Nanobody substitutions against an XRE family transcriptional regulator

The target, a bacterial XRE family transcriptional regulator: MNTRLSVIVGCNIKRHRKKLCLSQEKLAERAGLHRTYIGGVERGERNITLDSLQVIAIALNIAPTKLIMETNNV

The starting nanobody: DVQLVESGGGSVQAGGSLRLSCAASGKDFDNFAYGWFRQAPGKEREGVAAGYTWTDIKYYADSVKGRFTVSLDNAENTVYLQMNSLKPEDTALYYCAAARGAILNLLAPEKYDYWGQGTQVTVSS

In silico complex, binder last:
Amino acid sequence: MNTRLSVIVGCNIKRHRKKLCLSQEKLAERAGLHRTYIGGVERGERNITLDSLQVIAIALNIAPTKLIMETNNV
Amino acid sequence: DVQLVESGGGSVQAGGSLRLSCAASGKDFDNFAYGWFRQAPGKEREGVAAGYTWTDIKYYADSVKGRFTVSLDNAENTVYLQMNSLKPEDTALYYCAAARGAILNLLAPEKYDYWGQGTQVTVSS
């Protein structure tokens, strides 16, 4: 693993959010979190909690493993 | 800002079927968790079946798995509970409930903000 896990998770959240055409505010609303929290997590600046990871995965309609795994595509 | 009205309750013999409906009225029935809950006399309200308006994933109590099916008609903003192979133990007042956004334990009644008035289901042996 060549990249910090927090950065990997943040990139994955941003990528999946953009695929759904959701703003950070809309994702936060669906996940029951603050927009500033979503922003910090996406930038890799926050240690995401497991509960937050789970509600974000629910909001994106994907398995949490999809947020943790390094992507083979950029 | 959401009102929920249940219907479809009644009396049925063990082994029978019933279909409950929950009509949701109000603005923007998007981004909601929805669920069916039940309460028998002298018991705590318990989660039965639940889902989200934006996913097809459903959650069920172990006691109803394989017998009950929850579904959502997005066009009608109506949540259904199909109850098959009913047992006397399923006798209870059934409630429809909703909450905005994701919930970590969808079958926990304390996480839901909006509640219907309930519809009675009685299963005789």
């Amino acid at each position: 693993m060549n990249t910090r896990l927090s950065v990997i998770v943040g990139c994955n959240i941003k990528r999946h959010r953009k695929k759904l055409c959701l703003s950070q505010e809309k994702l936060a609303e669906r996940a029951g979190l603050h927009r500033t929290y979503i922003g910090g997590v996406e930038r890799g600046e926050r240690n995401i909690t497991l509960d937050s990871l789970q509600v974000i995965a629910i909001a994106l309609n994907i398995a949490p493993t999809k947020l943790i795994m390094e992507t083979n595509n950029v | 800002d959401v009102q929920l009205v249940e219907s479809g309750g009644g009396s049925v013999q063990a082994g029978g079927s019933l279909r409950l409906s929950c009509a949701a009225s109000g603005k923007d029935f998007d981004n909601f968790a929805y669920g069916w809950f039940r309460q028998a006399p002298g018991k705590e309200r318990e989660g039965v079946a639940a889902g989200y308006t934006w996913t097809d994933i459903k959650y069920y109590a172990d006691s109803v798995k394989g017998r009950f099916t929850v579904s959502l008609d997005n066009a009608e903003n109506t949540v259904y509970l199909q109850m098959n192979s009913l047992k006397p133990e399923d006798t209870a007042l059934y409630y429809c409930a909703a909450a905005r956004g994701a919930i970590l334990n969808l079958l926990a009644p304390e996480k839901y903000d909006y509640w219907g008035q309930g519809t009675q289901v009685t299963v005789s042996s």

The site is mostly helical. In the binder's CDR3 loop, Leu104 rests on target Asp51, Gln54 and Val55, while Ala102 touches target Val55 and Ile58 and shares a backbone hydrogen bond with target Arg30. In CDR2, Tyr52 meets target Ile58, Trp54 covers target Arg30, Ile58 and Ala59, and Thr55 meets target Asn61. In CDR1, Asn31 hydrogen-bonds to target Arg30. Numbering runs sequentially along each chain, without an antibody scheme. All structures and effects on binding are computed, and none has been checked by experiment.

Trial 1 puts arginine in place of Gly101 and proline in place of Ala102. It comes out far behind in the prediction, with no reliable pose. Proline lacks a backbone NH and could disrupt the bond to target Arg30, while arginine may crowd or repel that same residue.

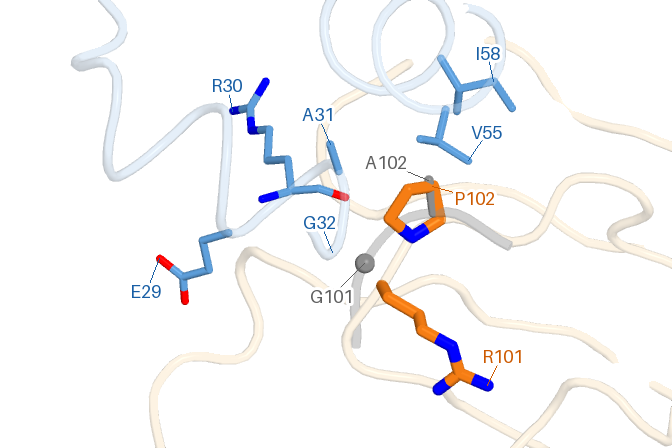
Binder Gly101 to arginine and Ala102 to proline near target Glu29, Arg30, Val55 and Ile58, with old side chains gray, new ones orange and the target blue. Only one of the repeated predictions is pictured each time, with dashes for its possible hydrogen bonds; the text counts only contacts that most of the models share.

Trial 2, with histidine in place of Asn31 and valine in place of Leu104, is predicted to be harmful. Histidine leans on target Lys26 instead of bonding to target Arg30, and the shorter valine reaches only target Asp51. Either loss could matter.

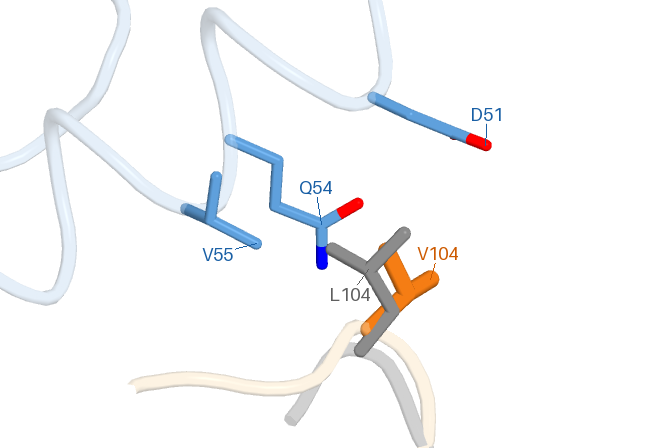
Binder Leu104 to valine, with target Asp51, Gln54 and Val55.

Trial 3 has glutamine in place of Trp54 and isoleucine in place of Leu104, and falls behind in the prediction. The binder cannot be placed with confidence. Glutamine probably cannot replace the broad packing surface of tryptophan, though this trial does not separate the two substitutions.

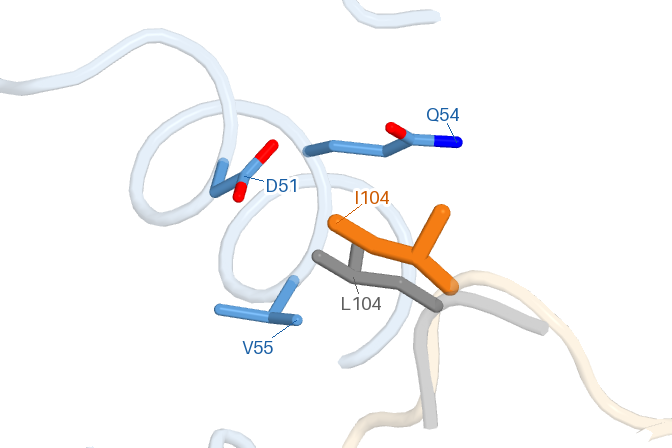
Binder Leu104 to isoleucine, overlaid on the earlier pose, with target Asp51, Gln54 and Val55.

Trial 4 puts serine in place of Asn31, threonine in place of Lys58 and glycine in place of Asn105. It comes out ahead in the prediction and replaces the start as the best design so far. Serine keeps the hydrogen bond to target Arg30 and nestles against target Glu29 and Arg30, while binder Asp30 gains a salt bridge to target Lys26. The smaller residue may let CDR1 settle closer. The other two positions make no lasting contact before or after, but could contribute indirectly.

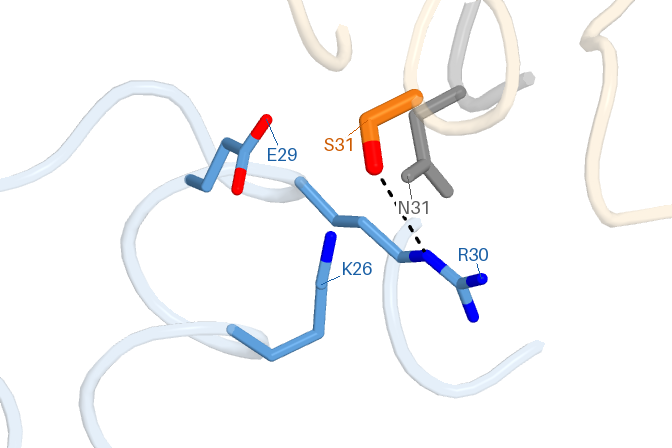
Binder Asn31 to serine, with target Lys26, Glu29 and Arg30.

Trial 5 combines glycine in place of Asp28, threonine in place of Gly101 and glycine in place of Leu104. The set is predicted to be very harmful and yields no dependable pose. It removes both the leucine's packing and Asp28's salt bridge to target Lys26, and the new glycines may loosen their loops.

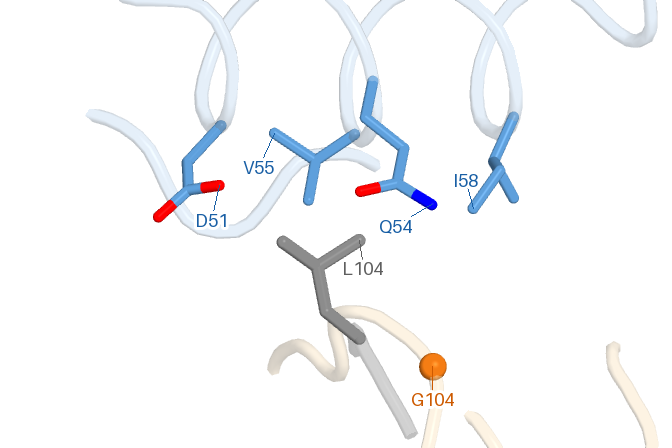
Binder Leu104 to glycine, with target Asp51, Gln54, Val55 and Ile58.

Trial 6, with threonine in place of Asp28 and serine in place of Thr53, is predicted to be helpful, and both substitutions are carried forward. Asp28 pairs with target Lys26 but also lies near the negative target Glu29, whereas threonine has no steady contact. Relief of that repulsion may outweigh losing the salt bridge and binder Ser31's bond to target Arg30. Neither residue at binder position 53 holds a contact.

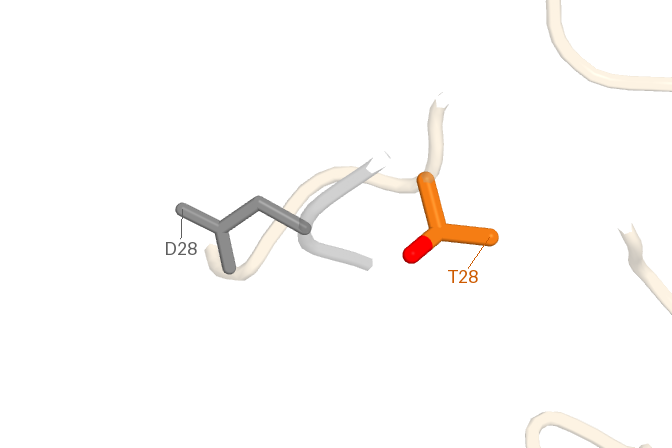
Binder Asp28 to threonine, with the old binder overlaid on the new pose and no target residue near enough to draw.

Trial 7 puts threonine in place of Ile103 and proline in place of Leu104. In the prediction it lands far behind the best design so far. Position 103 only grazes the target either way. Proline keeps target Val55 but loses Asp51 and Gln54, which seems the likelier cost.

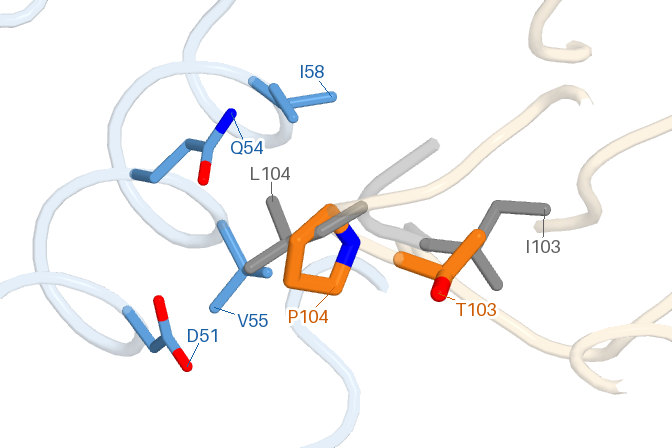
Binder Ile103 to threonine and Leu104 to proline, with target Asp51, Gln54, Val55 and Ile58.

Trial 8 has leucine in place of Ile57 and histidine in place of Leu104, and is predicted to be harmful. Position 57 still brushes target Asn61. Histidine retains Leu104's partners and adds a hydrogen bond to target Gln54, so the contacts do not explain the result. Burying a polar ring may carry a cost.

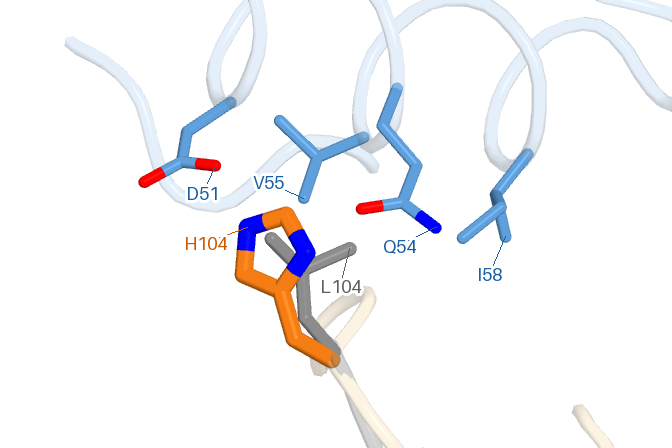
Binder Leu104 to histidine, with target Asp51, Gln54, Val55 and Ile58.

Trial 9, with phenylalanine in place of Tyr52 and serine in place of Leu104, comes out far behind in the prediction. Phenylalanine still lies on target Ile58, but serine only skims target Gln54. The lost nonpolar cover probably outweighs a new hydrogen bond from binder Thr55 to target Asn61.

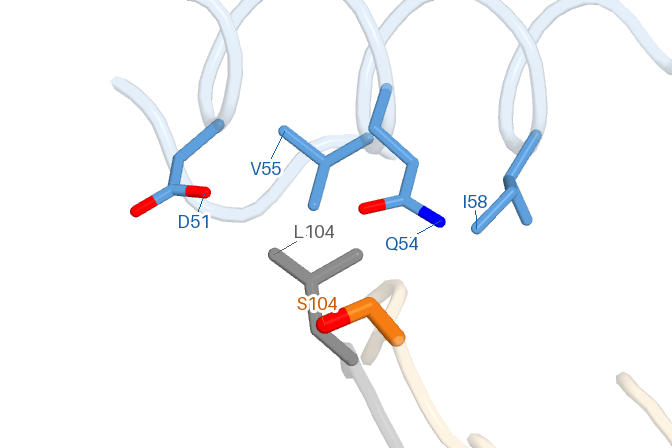
Binder Leu104 to serine, with target Asp51, Gln54, Val55 and Ile58.

Trial 10 puts glutamate in place of Ser31, glutamine in place of Thr55 and methionine in place of Ala102. Together they are predicted to be very harmful, and no trustworthy pose emerges. Ser31, by now hydrogen-bonded to target Lys26, gives way to a charge that target Glu29 could repel. Methionine may be too long for alanine's spot against target Val55 and Ile58.

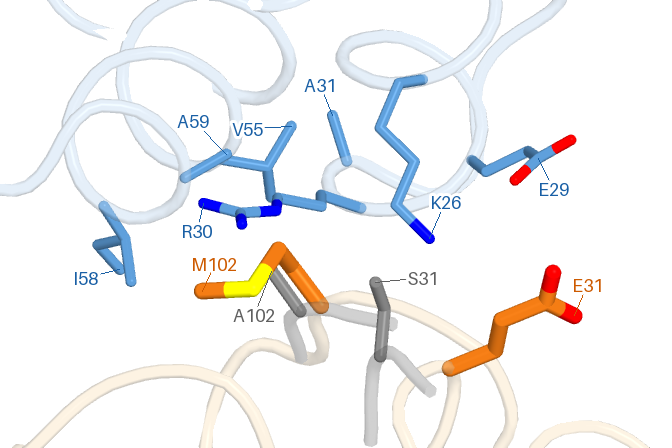
Binder Ser31 to glutamate and Ala102 to methionine, with target Lys26, Glu29, Arg30, Val55 and Ile58.

Trial 11 has tryptophan in place of Tyr52 and leucine in place of Ile103, and the prediction leaves it far behind. Tryptophan still meets target Ile58, position 103 loses its faint contact there, and binder Thr55 gains a hydrogen bond to target Asn61. These modest changes do not account for so large a drop.

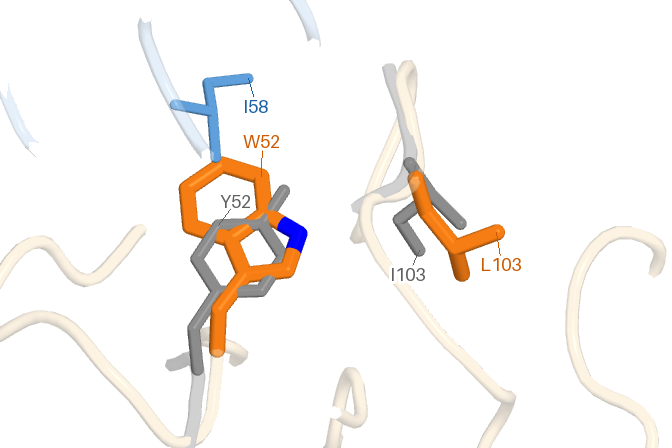
Binder Tyr52 to tryptophan and Ile103 to leucine, with target Ile58.

Trial 12, with asparagine in place of Asp30 and isoleucine in place of Leu104, is predicted to be harmless but brings no gain and is not kept. The salt bridge to target Lys26 disappears, while isoleucine covers the same residues as leucine. This tolerance suggests that losing binder Trp54 is the main problem in trial 3.

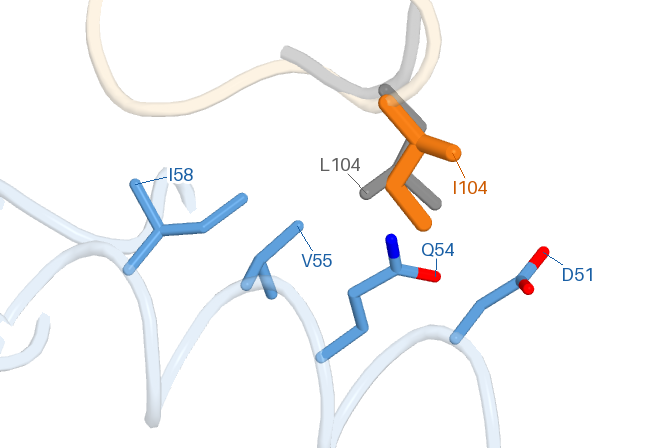
Binder Leu104 to isoleucine, with target Asp51, Gln54, Val55 and Ile58.

Trial 13 pairs asparagine in place of Asp30 with glutamine in place of Thr55. It comes out about level in the prediction, so the best design so far stands. Glutamine adds hydrogen bonds to target Asn61 and the backbone of target Ile58, as the salt bridge is again lost. The effects may cancel, or both may be small.

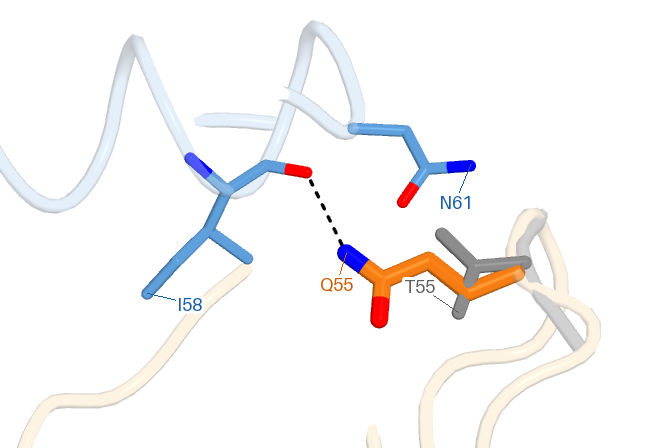
Binder Thr55 to glutamine, with target Ile58 and Asn61.

Trial 14 puts glycine in place of Ser31 and tyrosine in place of Leu104. The pair is predicted to be very harmful, and the pose is uncertain. Glycine removes the hydroxyl near target Lys26, and tyrosine's ring may be too bulky for leucine's place on the helix.

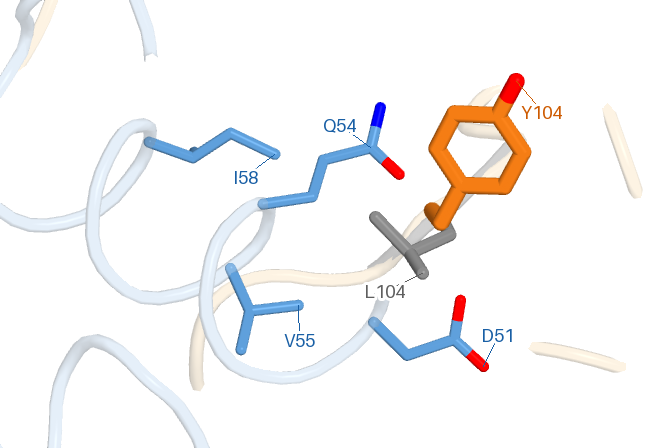
Binder Leu104 to tyrosine, with target Asp51, Gln54, Val55 and Ile58.

Trial 15, with isoleucine in place of Thr55 and threonine in place of Ile57, comes out ahead in the prediction and becomes the best design so far. Position 55 still sits against target Asn61, and position 57 gives up its slight contact there. Isoleucine may offer more packing surface, and threonine may suit an exposed spot, but the contacts do not settle the cause.

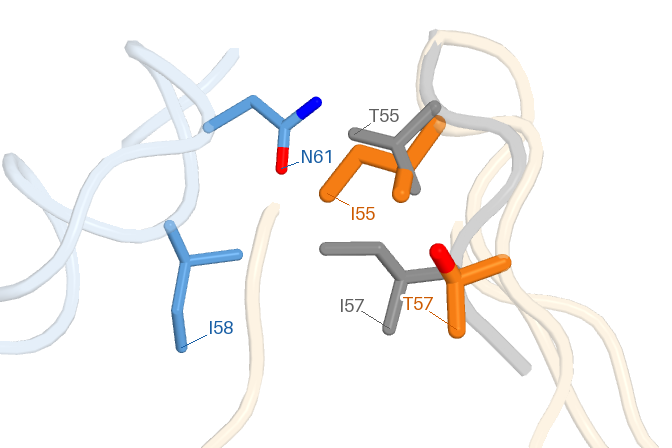
Binder Thr55 to isoleucine and Ile57 to threonine, with target Ile58 and Asn61.

Trial 16 has arginine in place of Ser31 and phenylalanine in place of Leu104, and is predicted to be very harmful. No convincing pose is found. Arginine would bring bulk and positive charge beside target Lys26 and Arg30, and phenylalanine may overfill leucine's space.

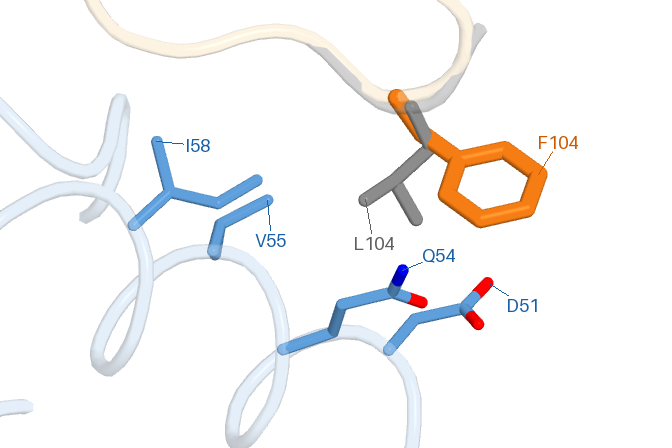
Binder Leu104 to phenylalanine, overlaid on the earlier pose, with target Asp51, Gln54, Val55 and Ile58.

The best design overall comes from trial 15: DVQLVESGGGSVQAGGSLRLSCAASGKTFDSFAYGWFRQAPGKEREGVAAGYSWIDTTYYADSVKGRFTVSLDNAENTVYLQMNSLKPEDTALYYCAAARGAILGLLAPEKYDYWGQGTQVTVSS

It carries Thr28, Ser31, Ser53, Ile55, Thr57, Thr58 and Gly105, and comes out far ahead of the start in the prediction, with a confidently modeled interface.

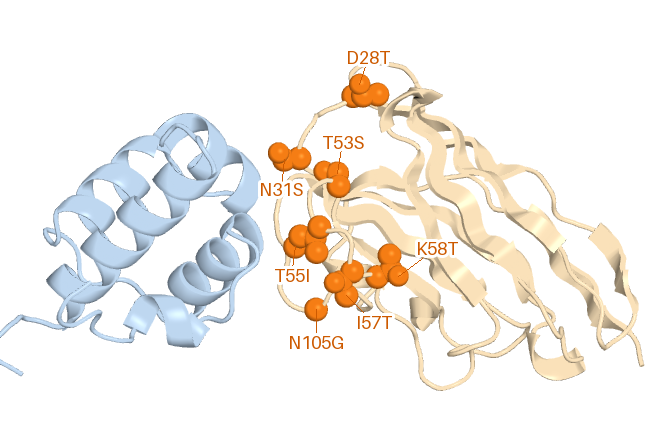
The final complex, with the target pale blue, the binder pale orange and side chains that differ from the start as orange spheres.

The predictions favor a binder that keeps a largely nonpolar core over target Val55 and Ile58: Tyr52 and Trp54 as aromatic surfaces, a small Ala102 bonded through its backbone to target Arg30, and leucine or isoleucine at 104. At the edges they favor a small hydrogen-bonding serine at binder position 31, an uncharged residue at 28, and isoleucine at 55 against target Asn61, although each of these arrives with other substitutions. They disfavor designs with a shorter, polar, aromatic or proline residue at 104, a charge at 31, larger residues at 101 and 102, or tryptophan at 52 together with leucine at 103. Extra hydrogen bonds do not appear to make up for disturbing that core.